# Substitutions in an antibody Fv against a DUF3870 protein

The antibody Fv covers a surface of helices, loops and a short stretch of strand on the DUF3870 domain-containing protein of Thermanaerosceptrum fracticalcis. All structures and outcomes described here are computed, and none has been checked by experiment.

Target sequence: MRGGNIVLPSSNKNWYVVGHGKLPTDIPTAKFLDIVLIGLEIDPNTDLIVNAYCTLYTPLARNMIRKMMIGYNISSQAEEIIKQIETRFHAASQRAIIVAFKNACINYSKAKQKQLNK

Starting Fv: VH: EVQLQQSGPELVKPGASVKMSCKASGYTFTYSDMHWVKQKPGQGLEWIGYIALVRDITKYNEKFKGKATLTSDKSSSTAYMELSSLASEDSAVYYCARMQQSPDGVYWGQGTLVTVSA VL: NIMMTQSPSSLAVSAGEKVTMSCKSSQSHSFSFFGVLNLAWYQQKPGQSPKLLIYWRSKRASGVPDRFTGSGSGTDFTLTISSVQAEDLAVYYCHQIGSGTTFGGGTKLEIK

Predicted starting complex, target first:
Amino acid sequence: MRGGNIVLPSSNKNWYVVGHGKLPTDIPTAKFLDIVLIGLEIDPNTDLIVNAYCTLYTPLARNMIRKMMIGYNISSQAEEIIKQIETRFHAASQRAIIVAFKNACINYSKAKQKQLNK
Amino acid sequence: EVQLQQSGPELVKPGASVKMSCKASGYTFTYSDMHWVKQKPGQGLEWIGYIALVRDITKYNEKFKGKATLTSDKSSSTAYMELSSLASEDSAVYYCARMQQSPDGVYWGQGTLVTVSA
Amino acid sequence: NIMMTQSPSSLAVSAGEKVTMSCKSSQSHSFSFFGVLNLAWYQQKPGQSPKLLIYWRSKRASGVPDRFTGSGSGTDFTLTISSVQAEDLAVYYCHQIGSGTTFGGGTKLEIK
Repeated sequence: MRGGNIVLPSSNKNWYVVGHGKLPTDIPTAKFLDIVLIGLEIDPNTDLIVNAYCTLYTPLARNMIRKMMIGYNISSQAEEIIKQIETRFHAASQRAIIVAFKNACINYSKAKQKQLNK
Repeated sequence: EVQLQQSGPELVKPGASVKMSCKASGYTFTYSDMHWVKQKPGQGLEWIGYIALVRDITKYNEKFKGKATLTSDKSSSTAYMELSSLASEDSAVYYCARMQQSPDGVYWGQGTLVTVSA
Repeated sequence: NIMMTQSPSSLAVSAGEKVTMSCKSSQSHSFSFFGVLNLAWYQQKPGQSPKLLIYWRSKRASGVPDRFTGSGSGTDFTLTISSVQAEDLAVYYCHQIGSGTTFGGGTKLEIK
């Protein structure tokens, strides 16, 4: 499987989770202007990330982050995703993206736990 | 329904290599991680590593780096483990296990006995 | 790597008694919210492959009787058998399913 253009089958049972992180401020800014969001489409039967979106300004940056997330198992390989961002995404937004991803992981784990408790 | 059929027992000499197989059925092979576990006679379970097939990620217990090599053939739904430079401490039963976070998520193979004798 | 410590290493009880065994993870600072939820317990009867007993810390696998209960939080986890039966003679292992984890050393349950 090549790392760049993984395409996973969609399912009408996939879940969507969102996480957010606050960008660092170098100069006084309104707090709502400095938020990054990560949306993840996840198959809850496999825990595979099927699609990902990050609210970065450029399509290049968005696609880089997407490629670092798709095809990983969020429940067992979240640390691998974080390592990819840490080692390969050299921008001021790096930490905010990691926080947003961790937040999305927490939201996914809560949704899984709720479903398992039914 | 899920079945992991492992290859038969191996009797090998010190210094040789052995490659064992784990054929999967009853689920989509490429969407689950395949784990490998060692158990010496009368002893506990020792995790060797996994192969995650969507991204072709392998991860090893540090103790087994250089000893074990994990591969797969997706067209035959078969995972492989090769053990190199065999010594008496490598005599054990080796299990494959599919591990997924779902109600029916964990299945073990029947084990492959490897005996290293002069 | 994460280490899993089980206690006791063995115990013997009479049929019908309650049994509690524990599992402690060495890592509290990792990406632990999945780690806590990814905890599994396996039962291995003599001569058999391990069998999933508990997943996601507290959920029983298919066909597992109600007498088996998993619990815990943080780095401390417990398997309880409320009324031990003869077929429960086995070694019980805990495991965090994920990258870099190990199995616990096992707790051997014997019937007096």

Binder residues carry H: or L: for the heavy or light chain, target residues have no prefix, and numbering runs sequentially along each chain. Initially, the heavy chain lies against the target's N-terminal segment, Asn45 to Leu48 and Gly71 to Gln77, while the light chain covers the helices bearing Ile82 and Ile106. Each mutant is compared with the parent sequence, the best design so far, and inherits only that sequence's substitutions.

## L:Phe31Lys

L:Phe31Lys is expected to make little difference. The CDR-L1 phenylalanine rests against Ala78, Glu79, Ile82 and Lys102, whereas lysine only grazes Glu79. The ring appears dispensable here, and the parent sequence stays.

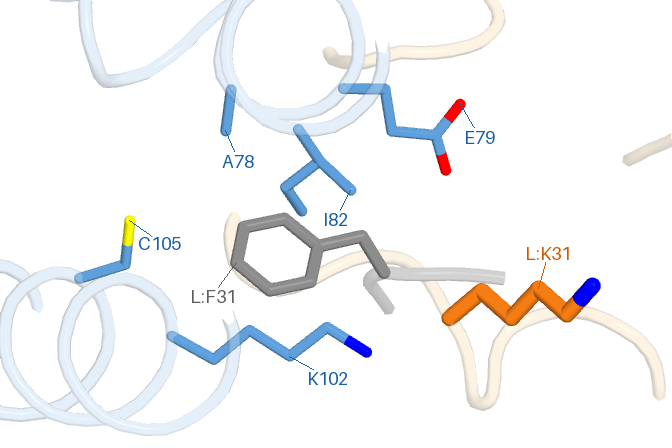
L:Phe31Lys near Ala78, Glu79, Ile82 and Lys102, with the old side chain gray, the new one orange and target residues blue. Dashes in these pictures mark polar contacts in a single prediction; the description keeps to bonds found in a majority of the models.

## L:Asn38Phe

The expected effect of L:Asn38Phe is neutral. A hydrogen bond to the Ser75 backbone gives way to packing against that residue, and H:Asp56 gains a salt bridge with Arg2. These changes may balance out.

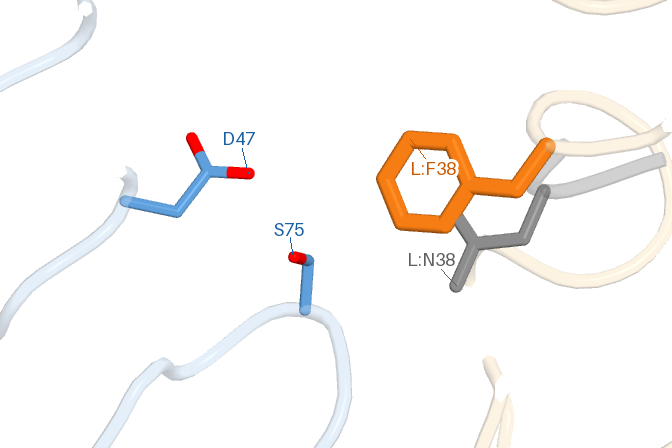
L:Asn38Phe beside Asp47 and Ser75.

## H:Ser32Tyr

H:Ser32Tyr is expected to help. Serine makes no stable contact from this CDR-H1 position, but tyrosine reaches Thr46, probably covering surface that the small side chain leaves open. This mutant becomes the parent sequence.

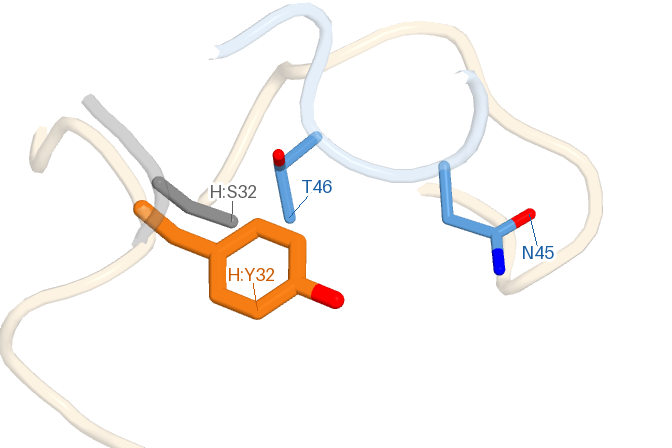
H:Ser32Tyr beside Asn45 and Thr46.

## H:Val54Asn and L:Phe33Asn

Together, H:Val54Asn and L:Phe33Asn are expected to hurt. In CDR-H2, H:Asn54 gains hydrogen bonds to Gln77 and the Gly71 backbone but gives up Ile6 and Leu8, while L:Asn33 loses Cys105. The polar bonds may not repay the lost nonpolar packing.

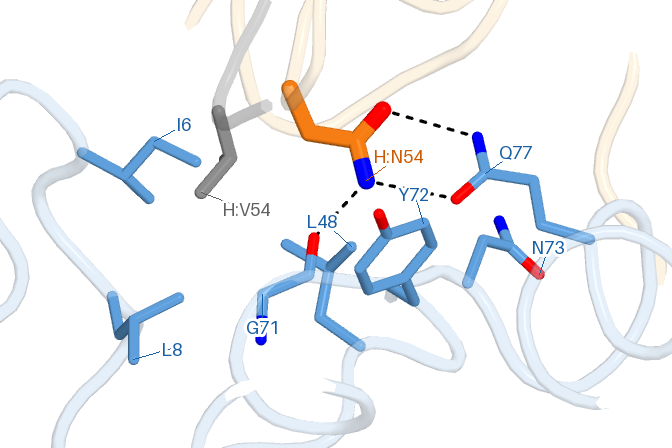
H:Val54Asn among Ile6, Leu8, Leu48, Gly71 and Gln77.

## H:Asp56Gln and L:Leu37His

Little change is expected from H:Asp56Gln with L:Leu37His. Neither residue at H:56 holds a stable contact. Histidine loses the leucine's packing against Ser109 and Lys112, apparently at little cost, and the parent sequence stands.

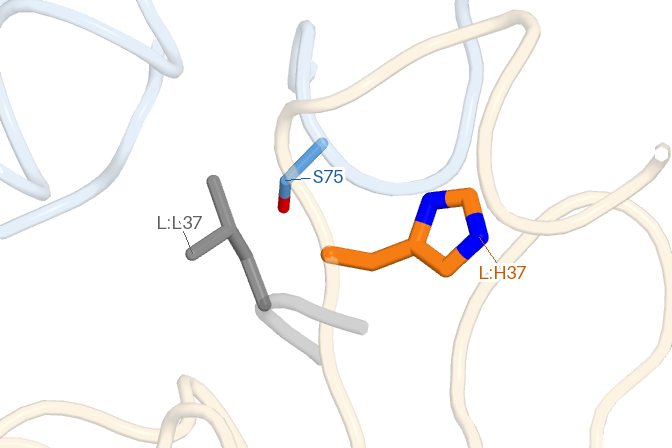
L:Leu37His near Ser75, with the old binder overlaid on the new pose.

## H:Tyr31Ser and H:Lys59His

Combining H:Tyr31Ser with H:Lys59His is expected to hurt. The tyrosine covers Leu8, Pro9 and Leu48, whereas serine merely brushes Thr46 and Leu48. H:His59 adds only a faint contact with Glu80. Uncovering the hydrophobic patch is the likelier cause.

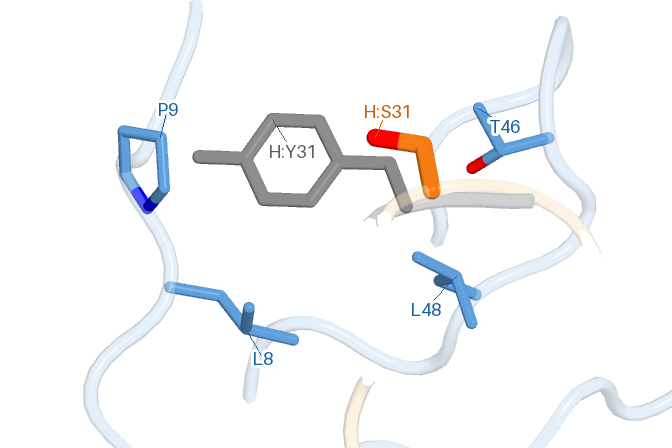
H:Tyr31Ser near Leu8, Pro9, Thr46 and Leu48.

## H:Val54Leu and L:Ile97Leu

H:Val54Leu with L:Ile97Leu is expected neither to help nor to hurt. H:Leu54 keeps Leu8, Leu48 and Gly71 and exchanges Ile6 for Met1, so its contacts remain nonpolar. In CDR-L3, only a marginal contact with Ser76 disappears.

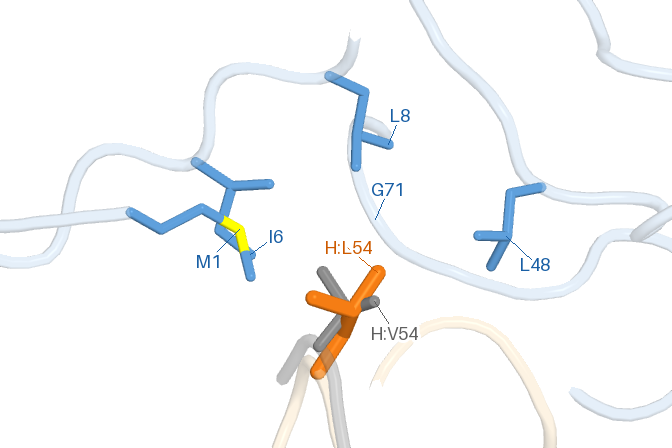
H:Val54Leu among Met1, Ile6, Leu8, Leu48 and Gly71.

## H:Val54Leu and L:Phe31Tyr

Pairing H:Val54Leu with L:Phe31Tyr gives no clear expected change. Leucine keeps all of the valine's partners, while L:Tyr31 retains Glu79 but loses Ile82 and Lys102. The H:54 site seems to accept a larger aliphatic group without rewarding it.

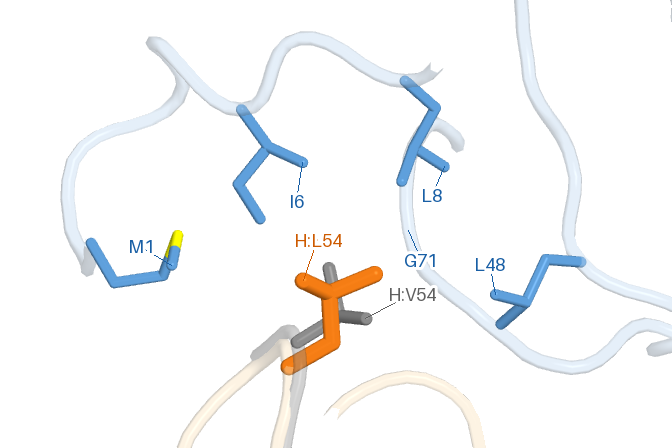
H:Val54Leu near Ile6, Leu8, Leu48 and Gly71.

## H:Tyr32Leu and H:Asp104His

The mutant carrying H:Tyr32Leu and H:Asp104His is expected to hurt binding. Leucine still meets Thr46, and histidine loses only a light contact with Asn45. The contacts do not explain the decline.

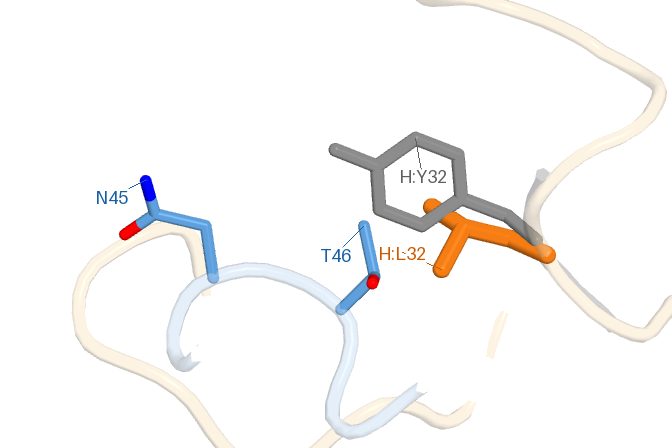
H:Tyr32Leu beside Asn45 and Thr46.

## H:Arg55Val and H:Gln101Gly

H:Arg55Val and H:Gln101Gly together are expected to help. Valine keeps Gly71 and Tyr72 but gives up Ile6 and the arginine's hydrogen bonds to the Lys67 and Ile70 backbones. In CDR-H3, glycine bonds through its backbone to Lys112, where glutamine has no stable contact in the parent sequence. H:Ser102 also gains a backbone bond to Asn45, and H:Lys59 a salt bridge with Glu80. Glycine may let the loop settle closer, though the credit cannot be divided. Both substitutions enter the parent sequence.

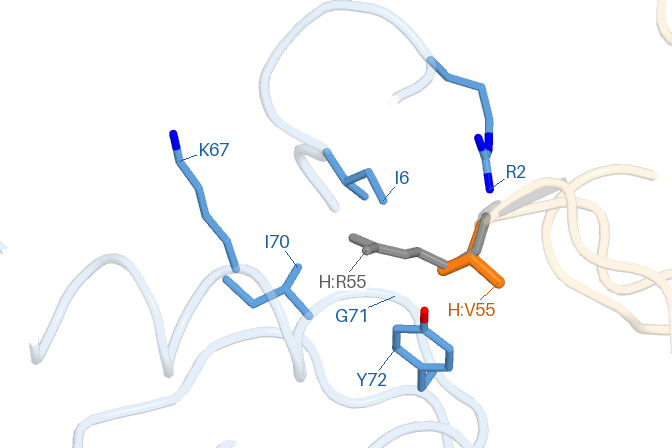
H:Arg55Val near Ile6, Lys67, Ile70, Gly71 and Tyr72.

## H:Val55Met and L:Tyr55Leu

Adding H:Val55Met and L:Tyr55Leu is expected to help. Methionine keeps Gly71 and Tyr72 and reaches Ile6, plausibly because it is long, flexible and nonpolar. The framework substitution at L:55 removes only a faint contact with Leu116. Elsewhere, H:Tyr32 gains a hydrogen bond to the Asn45 backbone and H:Asp33 one to Ser76. The pair is carried forward.

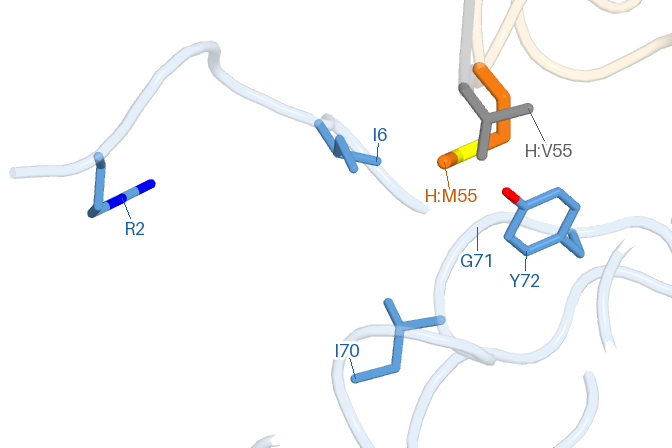
H:Val55Met near Ile6, Gly71 and Tyr72.

## H:Asp33Glu and L:Phe33Tyr

H:Asp33Glu with L:Phe33Tyr is expected to hurt severely. Glutamate keeps the hydrogen bonds to Asn73, Ser76 and Gln77, and tyrosine gains packing against Lys102 and Ile106. However, the pose shifts, breaking bonds from H:Tyr32 to Asn45, H:Gln100 to Asn73 and H:Gly101 to Asp47. Either enlarged side chain could be displacing the Fv.

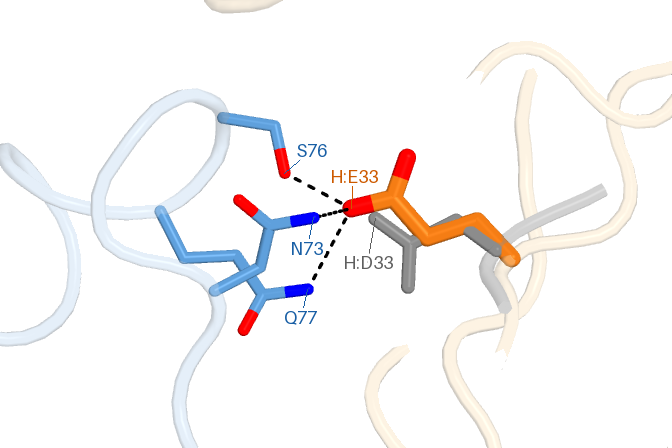
H:Asp33Glu beside Asn73, Ser76 and Gln77.

## H:Val54Thr and H:Gly101Ala

Introducing H:Val54Thr and H:Gly101Ala is expected to hurt. Threonine preserves contact with Leu48 and Gly71, but alanine loses the glycine's backbone bonds to Asp47 and Lys112, and the Fv moves. The added methyl group may obstruct a close approach, although the polar threonine could also contribute.

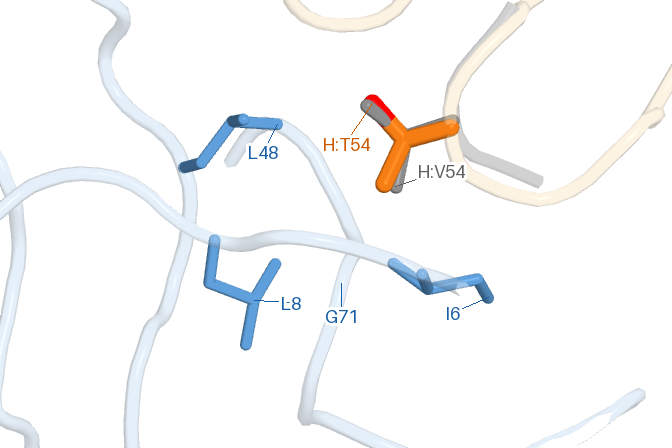
H:Val54Thr near Leu48 and Gly71.

## L:Ser32Ala and L:Asn38Arg

L:Ser32Ala and L:Asn38Arg are jointly expected to hurt. Alanine drops weak contacts with Glu79, Ile82 and Lys102. Arginine lies against Ser75 without the asparagine's hydrogen bond, while L:Leu37 loses Cys105 and its backbone bond to Ser109. Since phenylalanine is tolerated at L:38 in an earlier parent sequence, this wider disturbance may matter more than the Ser75 bond.

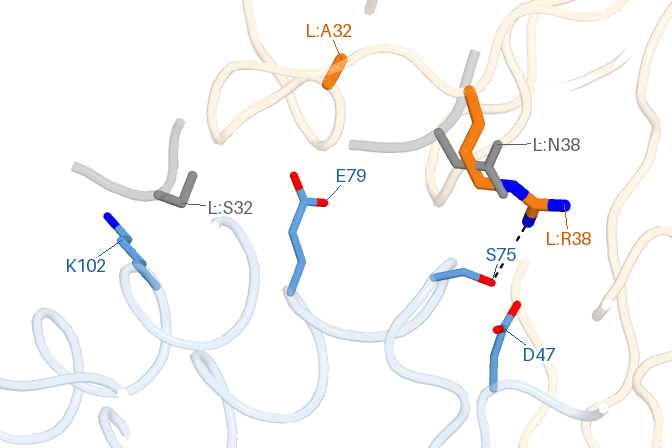
L:Asn38Arg and L:Ser32Ala with Asp47, Ser75, Glu79 and Lys102.

## H:Tyr50Asn and L:Arg57His

The combination of H:Tyr50Asn and L:Arg57His is expected to hurt greatly. Asparagine loses the tyrosine's packing against Gln77, while histidine replaces packing against Gln113 with a hydrogen bond. The pose changes, and bonds from H:Tyr32 to Asn45, H:Asp33 to Gln77 and H:Gly101 to Asp47 vanish. The tyrosine ring may brace this polar network.

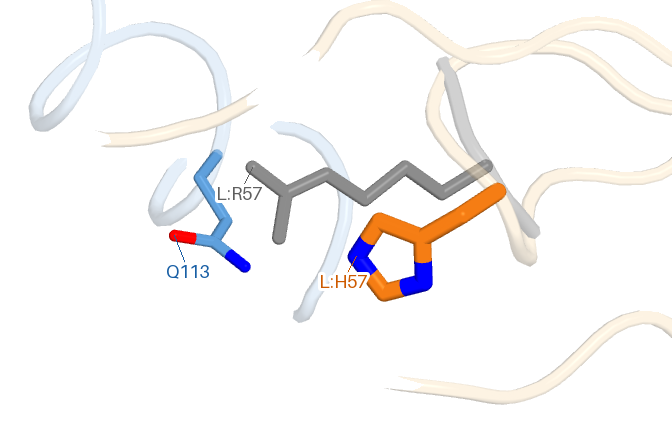
L:Arg57His beside Gln113, with the old binder overlaid on the new pose.

## L:Phe34Trp and L:Ser99Gly

No appreciable effect is expected from L:Phe34Trp with L:Ser99Gly. Tryptophan keeps Ile82 and trades Lys102 and Ile106 for Glu79, while glycine loses the serine's hydrogen bond to Glu79. This helical face seems to accommodate either ring, and the parent sequence stays.

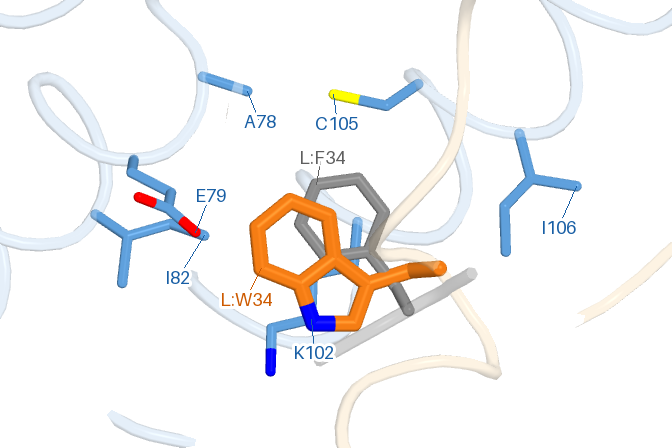
L:Phe34Trp near Glu79, Ile82, Lys102 and Ile106.

## L:Phe31His and L:Asn38Leu

L:Phe31His with L:Asn38Leu is expected to hurt substantially. In this parent sequence, L:Phe31 lies against Ile98 and bonds through its backbone to Lys102, while L:Asn38 bonds to Ser75. Neither replacement holds a stable contact, and L:Phe34 loses Lys102. Each position tolerates other substitutions in earlier parent sequences, so releasing both ends of this CDR-L1 segment at once may be the cause.

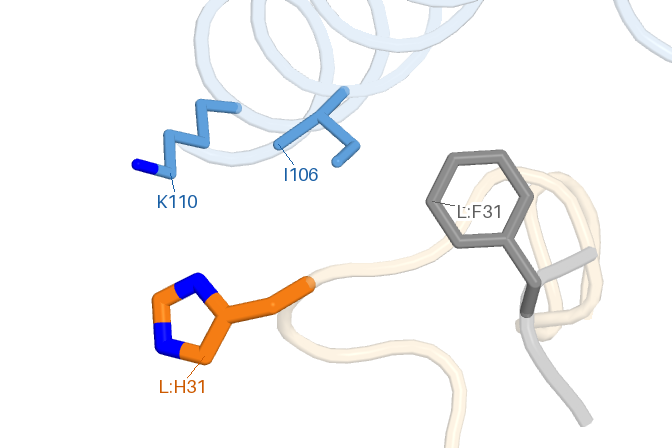
L:Phe31His near Ile106 and Lys110, with the old binder overlaid on the new pose.

## What the target wants from a binder

The best design carries H:Ser32Tyr, H:Arg55Met, H:Gln101Gly and L:Tyr55Leu. It is predicted to be far better than the starting Fv, with a confidently modelled interface.

Final Fv: VH: EVQLQQSGPELVKPGASVKMSCKASGYTFTYYDMHWVKQKPGQGLEWIGYIALVMDITKYNEKFKGKATLTSDKSSSTAYMELSSLASEDSAVYYCARMQGSPDGVYWGQGTLVTVSA VL: NIMMTQSPSSLAVSAGEKVTMSCKSSQSHSFSFFGVLNLAWYQQKPGQSPKLLILWRSKRASGVPDRFTGSGSGTDFTLTISSVQAEDLAVYYCHQIGSGTTFGGGTKLEIK

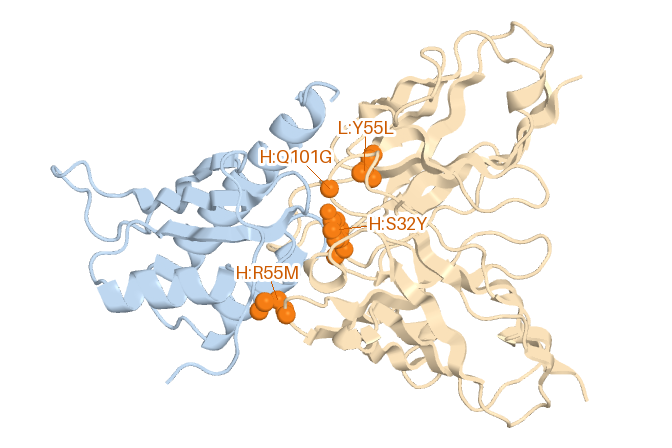
The final complex, with the target pale blue, the binder pale orange and side chains that differ from the start as orange spheres.

The predictions favor hydrophobic cover for Ile6, Leu8, Pro9, Leu48 and Tyr72, supplied by an aromatic ring at H:31, valine or leucine at H:54 and methionine at H:55. Tyrosine at H:32, the only gain isolated by a single substitution, covers Thr46. The polar center favors a short acid at H:33 for Asn73, Ser76 and Gln77, tyrosine at H:50 against Gln77, and glycine at H:101 for backbone bonds to Asp47 and Lys112. The light chain is more permissive, with an aromatic residue at L:34 against Ile82 and L:Trp56 against Tyr108 and Lys112.

The predictions argue against small polar residues on the hydrophobic patch, longer side chains at H:33 or H:101, and detaching L:31 and L:38 together, although each warning rests on paired substitutions. New local contacts appear to count for little when the Fv shifts and the heavy chain's hydrogen bonds break.